# Tuning a nanobody against an ABM domain-containing protein

The starting design is a 113-residue nanobody (VHH) modelled against an ABM domain-containing protein. Every structure and binding change here is a computer prediction, not an experimental observation.

Target: MAKAYLQITLKINAPEREAATKVYTAYKEPFLSGISGAVSKELLVRDEDVQVLHGFTSEADAKAYLESDLFTNDVVVGLKDLLQAEPEIRIYSTF

Starting nanobody: DVQLVESGGGLVQPGGSLRLSCAASESISGVLFLAWYRQGPGEQRELVAVIARSGKTNYADSVKGRFTISRDNAKNMVYLLMSNLRPEDTAVYYCNRLKGEPWGQGTQVTVSS

Co-folded model of the target and the binder:
Amino acid sequence: MAKAYLQITLKINAPEREAATKVYTAYKEPFLSGISGAVSKELLVRDEDVQVLHGFTSEADAKAYLESDLFTNDVVVGLKDLLQAEPEIRIYSTF
Amino acid sequence: DVQLVESGGGLVQPGGSLRLSCAASESISGVLFLAWYRQGPGEQRELVAVIARSGKTNYADSVKGRFTISRDNAKNMVYLLMSNLRPEDTAVYYCNRLKGEPWGQGTQVTVSS
Repeated sequence: MAKAYLQITLKINAPEREAATKVYTAYKEPFLSGISGAVSKELLVRDEDVQVLHGFTSEADAKAYLESDLFTNDVVVGLKDLLQAEPEIRIYSTF
Repeated sequence: DVQLVESGGGLVQPGGSLRLSCAASESISGVLFLAWYRQGPGEQRELVAVIARSGKTNYADSVKGRFTISRDNAKNMVYLLMSNLRPEDTAVYYCNRLKGEPWGQGTQVTVSS
């Protein structure tokens, strides 16, 4: 059960959306199986942007993920050539 | 509106070294990714090195083993130590957040005998 959510919003143009989906898919299982406190990962899509919504057992685990090799590689190795802007990052606690 | 000002460029012979500096107008301690880019004559700006807030780094293949990026959050500084420089490293070097804007003036590095 998630107690916190990490939202990472990404500006990715239509031609790059298929490639971005492949990056998301490649990093999903390693996230769910290897990141402390990870409970869910979803890709949300609209015309203007996409968002990876990460569920965590705690806010502390979400913050720790942002310092991880997996997150760094996802952005720098997977997404950097597809991004049109700096990722927007927000952490929420559940009520 | 973080301003990032590059310095430390110059003329250097092949095989030489330079350290580039990037001074931020505001705290960088919360910035997840800081980067150096370069743009050679008639070329597109390319990502050279990235440093995460954790200290983890990533480099373009063309500079691996020769360049080192670092950040000093207390001084609001990002550095690029360049060693074993080659003529193809000649470019204007820019510091920014990963995919950030706006761009500074950059600092010119020229590698020539």

Numbering runs sequentially along each chain, not by an antibody scheme. The binder's CDR1 and CDR2 sit on a helical stretch of the target: Leu32 and Phe33 pack around target Phe71, while Arg53 and Lys56 form salt bridges with target Glu67 and Asp69. CDR3 meets the target loop that follows, with Arg97 and Lys99 engaging its Glu86. Each round mutates the running best, initially this design.

## Round 1

Q: Does S54N+K56I+Y59F give better affinity than the starting design has?

A: Yes, far better predicted affinity, and this becomes the running best. In CDR2, Ser54 touched only target Glu67, whereas Asn54's amide also hydrogen-bonds to target Asp69 and Thr72. Ile56 gives up lysine's salt bridge but packs on those same two residues. Phe59, like the tyrosine, makes no steady contact. A closer fit to the helix probably outweighs the lost charge pair.

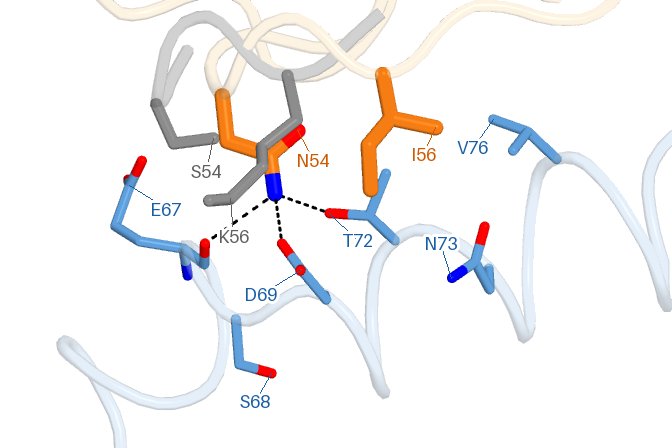
S54N and K56I by target Glu67, Asp69 and Thr72, with old side chains gray, new ones orange and target residues blue. Throughout, dashed lines are the polar contacts of just the one model drawn; a bond that most other predictions lack is treated as absent in the text.

## Round 2

Q: Does N54G+K99Q improve recognition of the target?

A: No, predicted recognition worsens sharply, and no reliable pose emerges. Glycine lacks Asn54's hydrogen-bonding side chain, and glutamine shortens and neutralizes the CDR3 lysine that lay along target Leu83 and Ala85. Either could be responsible.

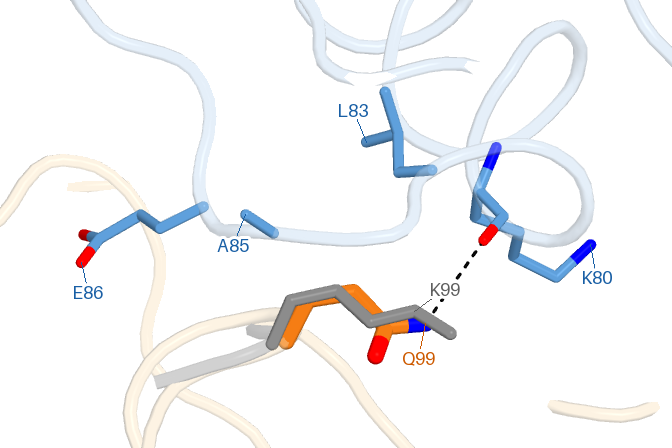
K99Q beside target Lys80, Leu83, Ala85 and Glu86.

## Round 3

Q: What does L32Y+N54S+I56K do to affinity?

A: It reduces predicted affinity. Tyr32 packs on target Leu66 and Ile89 instead of Phe71. The CDR2 reversions restore the salt bridge to target Asp69 but lose their contacts with Thr72, suggesting again that fit matters more here than that charge pair.

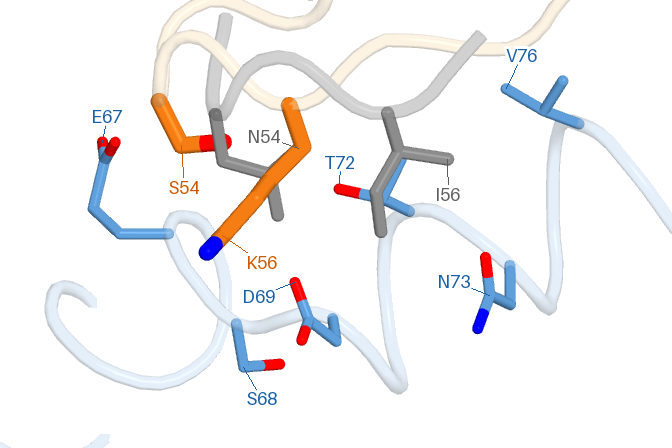
N54S and I56K near target Glu67, Asp69 and Thr72.

## Round 4

Q: Suppose we introduce V31I+G100A. What happens to binding?

A: Predicted binding increases, giving a new running best. In CDR3, Gly100 only grazed target Glu86, and alanine's methyl group now packs on it. Lys99 also regains a hydrogen bond to the backbone of target Lys80. Position 31 makes no steady contact before or after, so the contacts do not explain any part it plays.

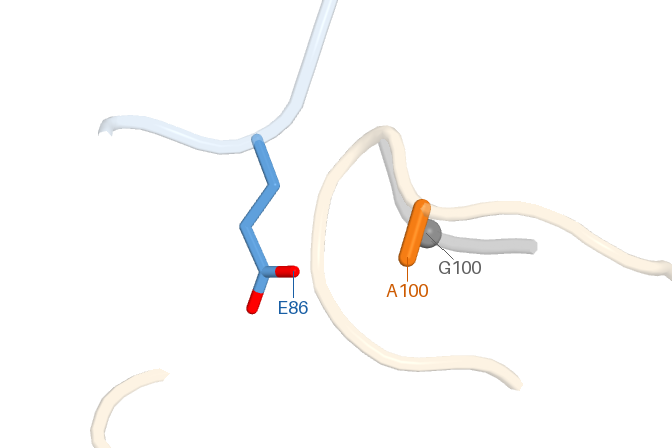
G100A beside target Glu86.

## Round 5

Q: Does I56T+R97M weaken binding?

A: Yes, predicted binding is much weaker. Thr56 still packs on target Thr72 and hydrogen-bonds to Asp69, but uncharged Met97 scarcely reaches target Glu86, where arginine formed a salt bridge. That loss is a plausible cause, though binder Asn58 and Lys99 also lose hydrogen bonds.

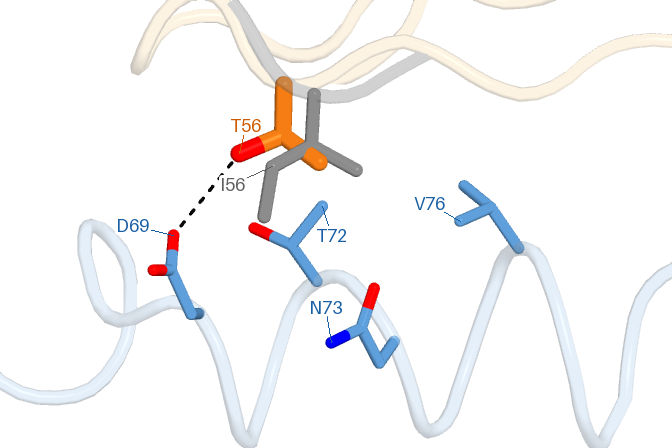
I56T against target Asp69, Thr72, Asn73 and Val76.

## Round 6

Q: Does L32V+I56L+R97N+A100N loosen the binder's hold?

A: Yes, the predicted hold is greatly reduced, with no trustworthy pose. Asn97 cannot replace arginine's salt bridge to target Glu86. The other mutations shrink a lightly touching leucine, reshape the side chain on target Thr72 and make Ala100 polar, so blame cannot be assigned.

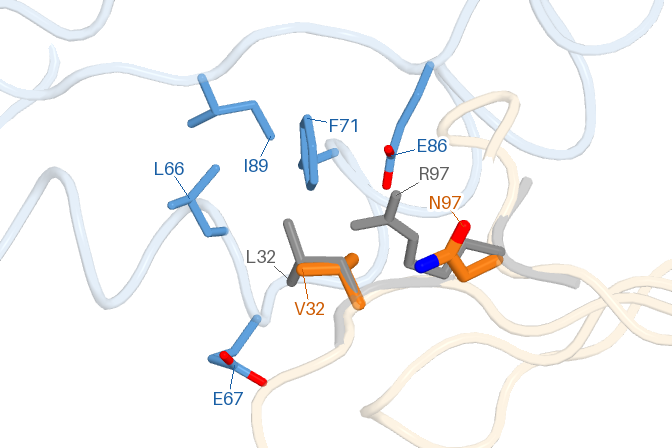
L32V and R97N near target Phe71, Ile89 and Glu86, with the variant overlaid on the earlier pose.

## Round 7

Q: Does L32R+N58D+L98I+A100S give better affinity than the running best has?

A: Yes, predicted affinity is better, and all four mutations carry forward. Leu32 only brushed the target, but Arg32 forms a salt bridge with target Glu67, hydrogen-bonds to the Leu66 backbone and packs on Ile89. Asp58 turns a hydrogen bond with target Lys80 into a salt bridge. Ile98 packs on target Leu83, Ala85 and Glu86, where leucine made little contact.

Meanwhile, Ser100 loses alanine's contact, and binder Lys99 shifts to target Gln84. Complementary charges and better loop packing probably share the credit.

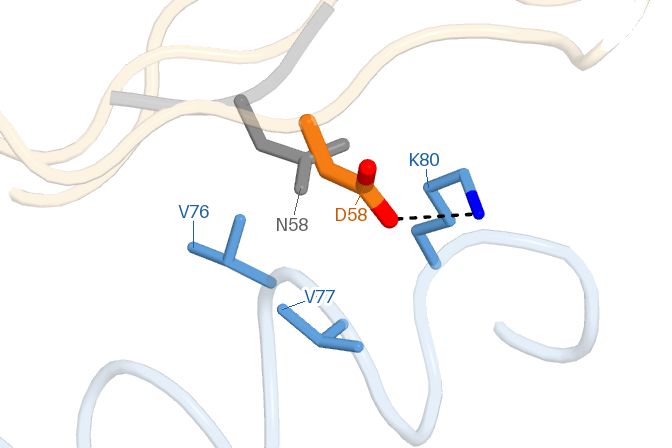
N58D beside target Val76, Val77 and Lys80.

## Round 8

Q: Does R32W+I56N+D58Q+K99F improve recognition?

A: No, predicted recognition is far worse, and the binder finds no convincing placement. Tryptophan and glutamine remove the charges paired with target Glu67 and Lys80. Asn56 puts a polar group where isoleucine packed on the helix, and phenylalanine cannot make Lys99's side-chain hydrogen bonds.

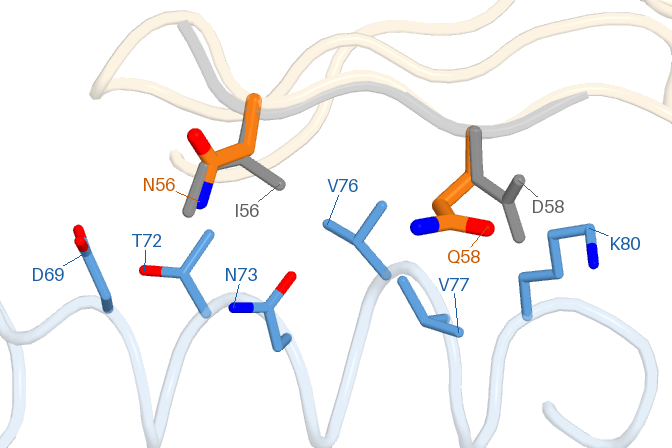
I56N and D58Q near target Thr72, Val76 and Lys80, with the variant overlaid on the earlier pose.

## Round 9

Q: What does R32L+F33Y do to affinity?

A: It reduces predicted affinity greatly. Leu32 packs on target Phe71 but loses arginine's bonds to Glu67 and Leu66. Tyr33 keeps target Val75 and Val76 while trading Phe71 for Pro87. Its hydroxyl may suit this hydrophobic patch poorly. Since earlier running bests carried Leu32, that is a fair suspicion, but neither mutation is tested alone.

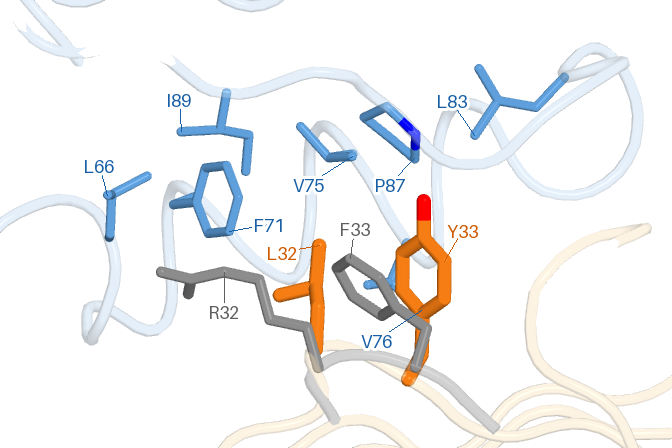
R32L and F33Y among target Leu66, Phe71, Val75, Val76 and Pro87.

## Round 10

Q: Suppose we introduce A52Y+F59K+I98V. What happens to binding?

A: Predicted binding falls steeply. The shorter Val98 keeps target Ala85 but loses Leu83 and Glu86. Position 59 stays marginal. Tyr52 gains packing on target Val76, yet binder Arg32 loses its polar bonds and Phe33 leaves target Phe71, so the bulky ring may be displacing CDR1.

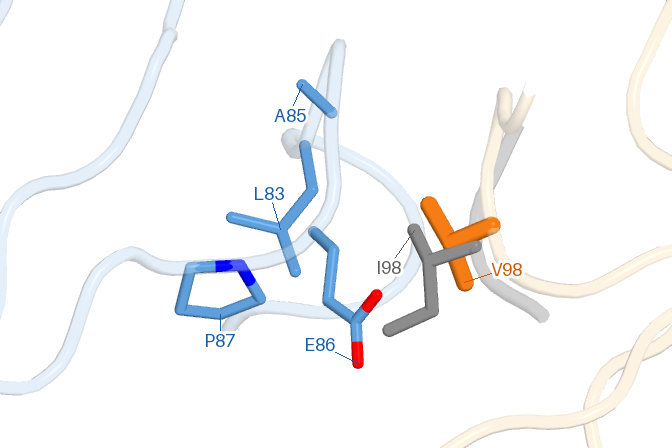
I98V beside target Leu83, Ala85, Glu86 and Pro87.

## Round 11

Q: Does N54Y+D58S+R97K+K99V weaken binding?

A: Yes, severely in the prediction, which settles on no dependable pose. Tyrosine replaces the compact amide bonded to target Asp69 and Thr72, serine drops the charge facing target Lys80, and valine has no polar tip to offer target Gln84. Lys97 keeps its charge, but whether it could substitute for arginine remains unknown.

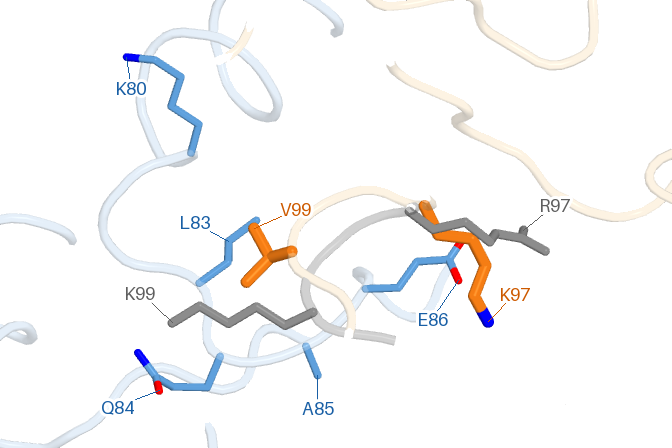
R97K and K99V along target Lys80, Leu83, Gln84, Ala85 and Glu86.

## Round 12

Q: Does N54K+T57I+I98F loosen the hold?

A: Yes, the predicted hold is much looser. Lys54 packs on target Glu67 without forming a salt bridge, and the hydrogen bonds to Asp69 and Thr72 disappear. Ile57 makes no steady contact, where threonine made little. Phe98 moves toward target Lys80 and off Ala85 and Glu86, while binder Arg97 loses its packing on Glu86. The ring may fit this loop poorly.

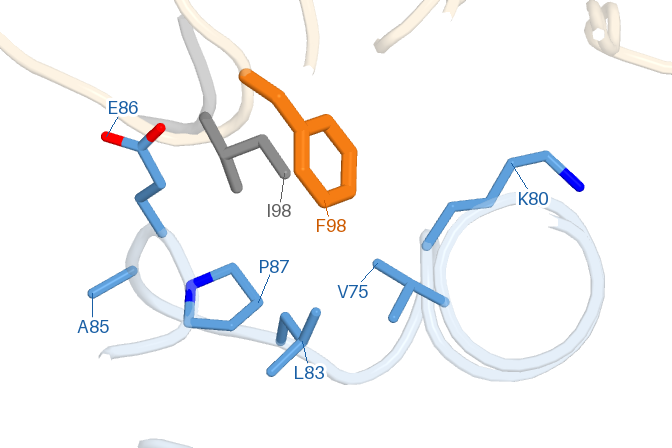
I98F among target Lys80, Leu83, Ala85 and Glu86.

## Round 13

Q: Does N54S+I56G+D58N+K99N give better affinity than the running best has?

A: No, predicted affinity is far poorer. Ser54 bonds to target Thr72 but not Asp69, and Gly56 loses nearly all of isoleucine's helix packing. Asn58 keeps its packing but swaps the salt bridge with target Lys80 for a hydrogen bond to Val76's backbone. Asn99 bonds to target Leu83's backbone instead of Gln84. The thinner CDR2 interface is the likeliest explanation.

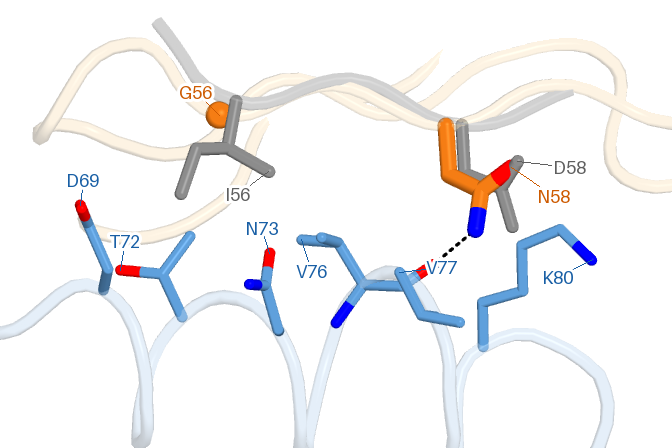
I56G and D58N facing target Asp69, Thr72, Val76 and Lys80.

## Round 14

Q: Does R32K+F33H+F59R improve recognition?

A: No, predicted recognition drops sharply, leaving the pose uncertain. Lysine keeps Arg32's charge but lacks its broad hydrogen-bonding head. Histidine puts a polar ring where Phe33 met target Phe71, Val75 and Val76. Arg59 adds positive charge near target Lys80. Any of these could contribute.

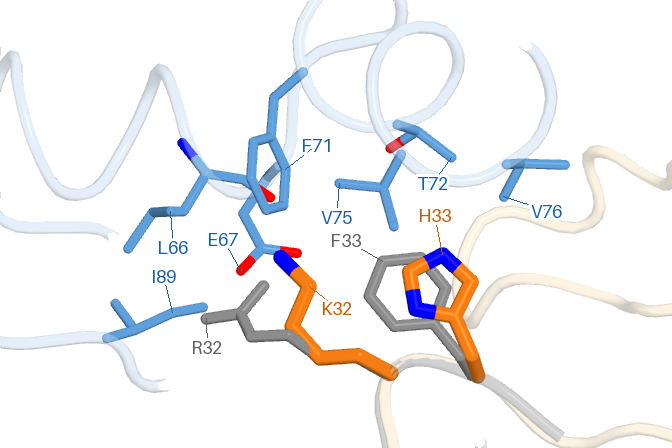
R32K and F33H near target Glu67, Phe71 and Val75, with the variant overlaid on the earlier pose.

## Round 15

Q: What does F33V+R53W+I56Y+R97Y do to affinity?

A: It cuts predicted affinity heavily, and no credible pose results. Aromatic rings replace the arginines paired with target Glu67 and Glu86. Val33 offers less hydrophobic surface than phenylalanine, and Tyr56 may crowd the helix.

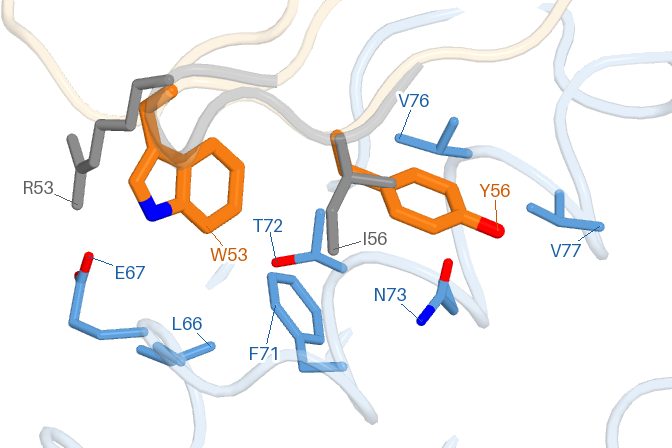
R53W and I56Y near target Glu67, Thr72 and Val76, with the variant overlaid on the earlier pose.

## Round 16

Q: Suppose we introduce A52G+T57I+R97E+I98M. What happens to binding?

A: Predicted binding decreases greatly, without a well-defined pose. Glu97 would face the like charge of target Glu86, making repulsion a reasonable suspect. Met98 also replaces a branched packing residue with a flexible one, while positions 52 and 57 had only glancing contacts.

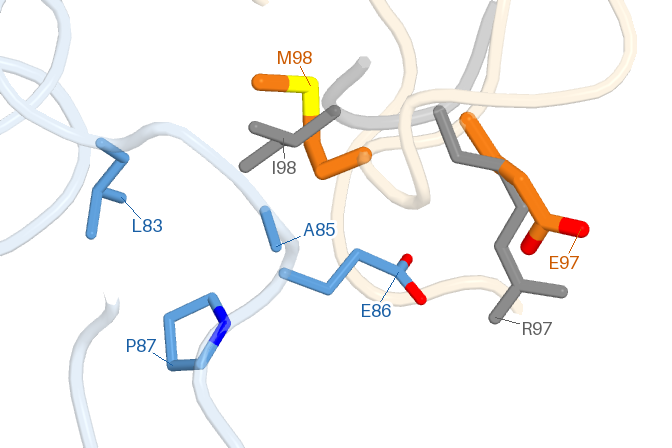
R97E and I98M near target Leu83, Ala85 and Glu86, with the variant overlaid on the earlier pose.

## What this target wants

The best design comes from round 7 and carries V31I+L32R+S54N+K56I+N58D+Y59F+L98I+G100S. Its interface is confidently modelled, and its predicted binding is far better than the start's.

Final nanobody: DVQLVESGGGLVQPGGSLRLSCAASESISGIRFLAWYRQGPGEQRELVAVIARNGITDFADSVKGRFTISRDNAKNMVYLLMSNLRPEDTAVYYCNRIKSEPWGQGTQVTVSS

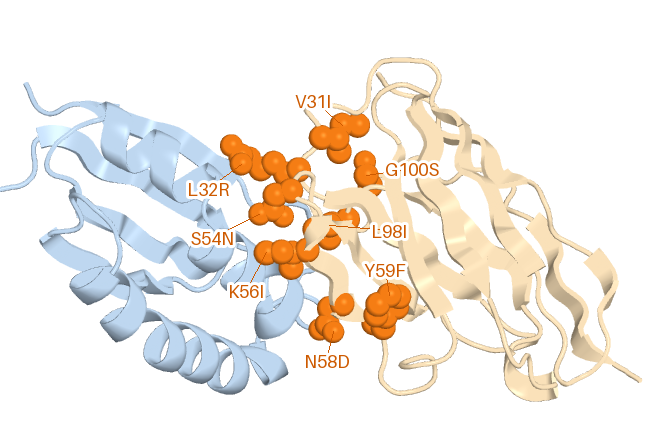
The final complex, with the target pale blue, the binder pale orange and side chains that differ from the start as orange spheres.

The predictions favor hydrophobic packing flanked by matched charges, although mutations always came in groups, so each preference is an inference. On the binder, Phe33 covers target Phe71, Val75 and Val76, Ile56 lies along the helix at Thr72, and Ile98 fits the loop at Leu83 and Ala85. Around them, binder Arg32 and Arg53 pair with target Glu67, Arg97 with Glu86, and Asp58 with Lys80. Asn54 supplies a compact amide for target Asp69 and Thr72, and Lys99 reaches target Gln84.

The predictions argue against removing those charges, especially at binder position 97, and against losing Asn54. They also disfavor shrinking, enlarging or adding polarity to the packing residues at 33, 56 and 98. Binder positions 31, 59 and 100 end with little direct contact, so the interface rests on the others.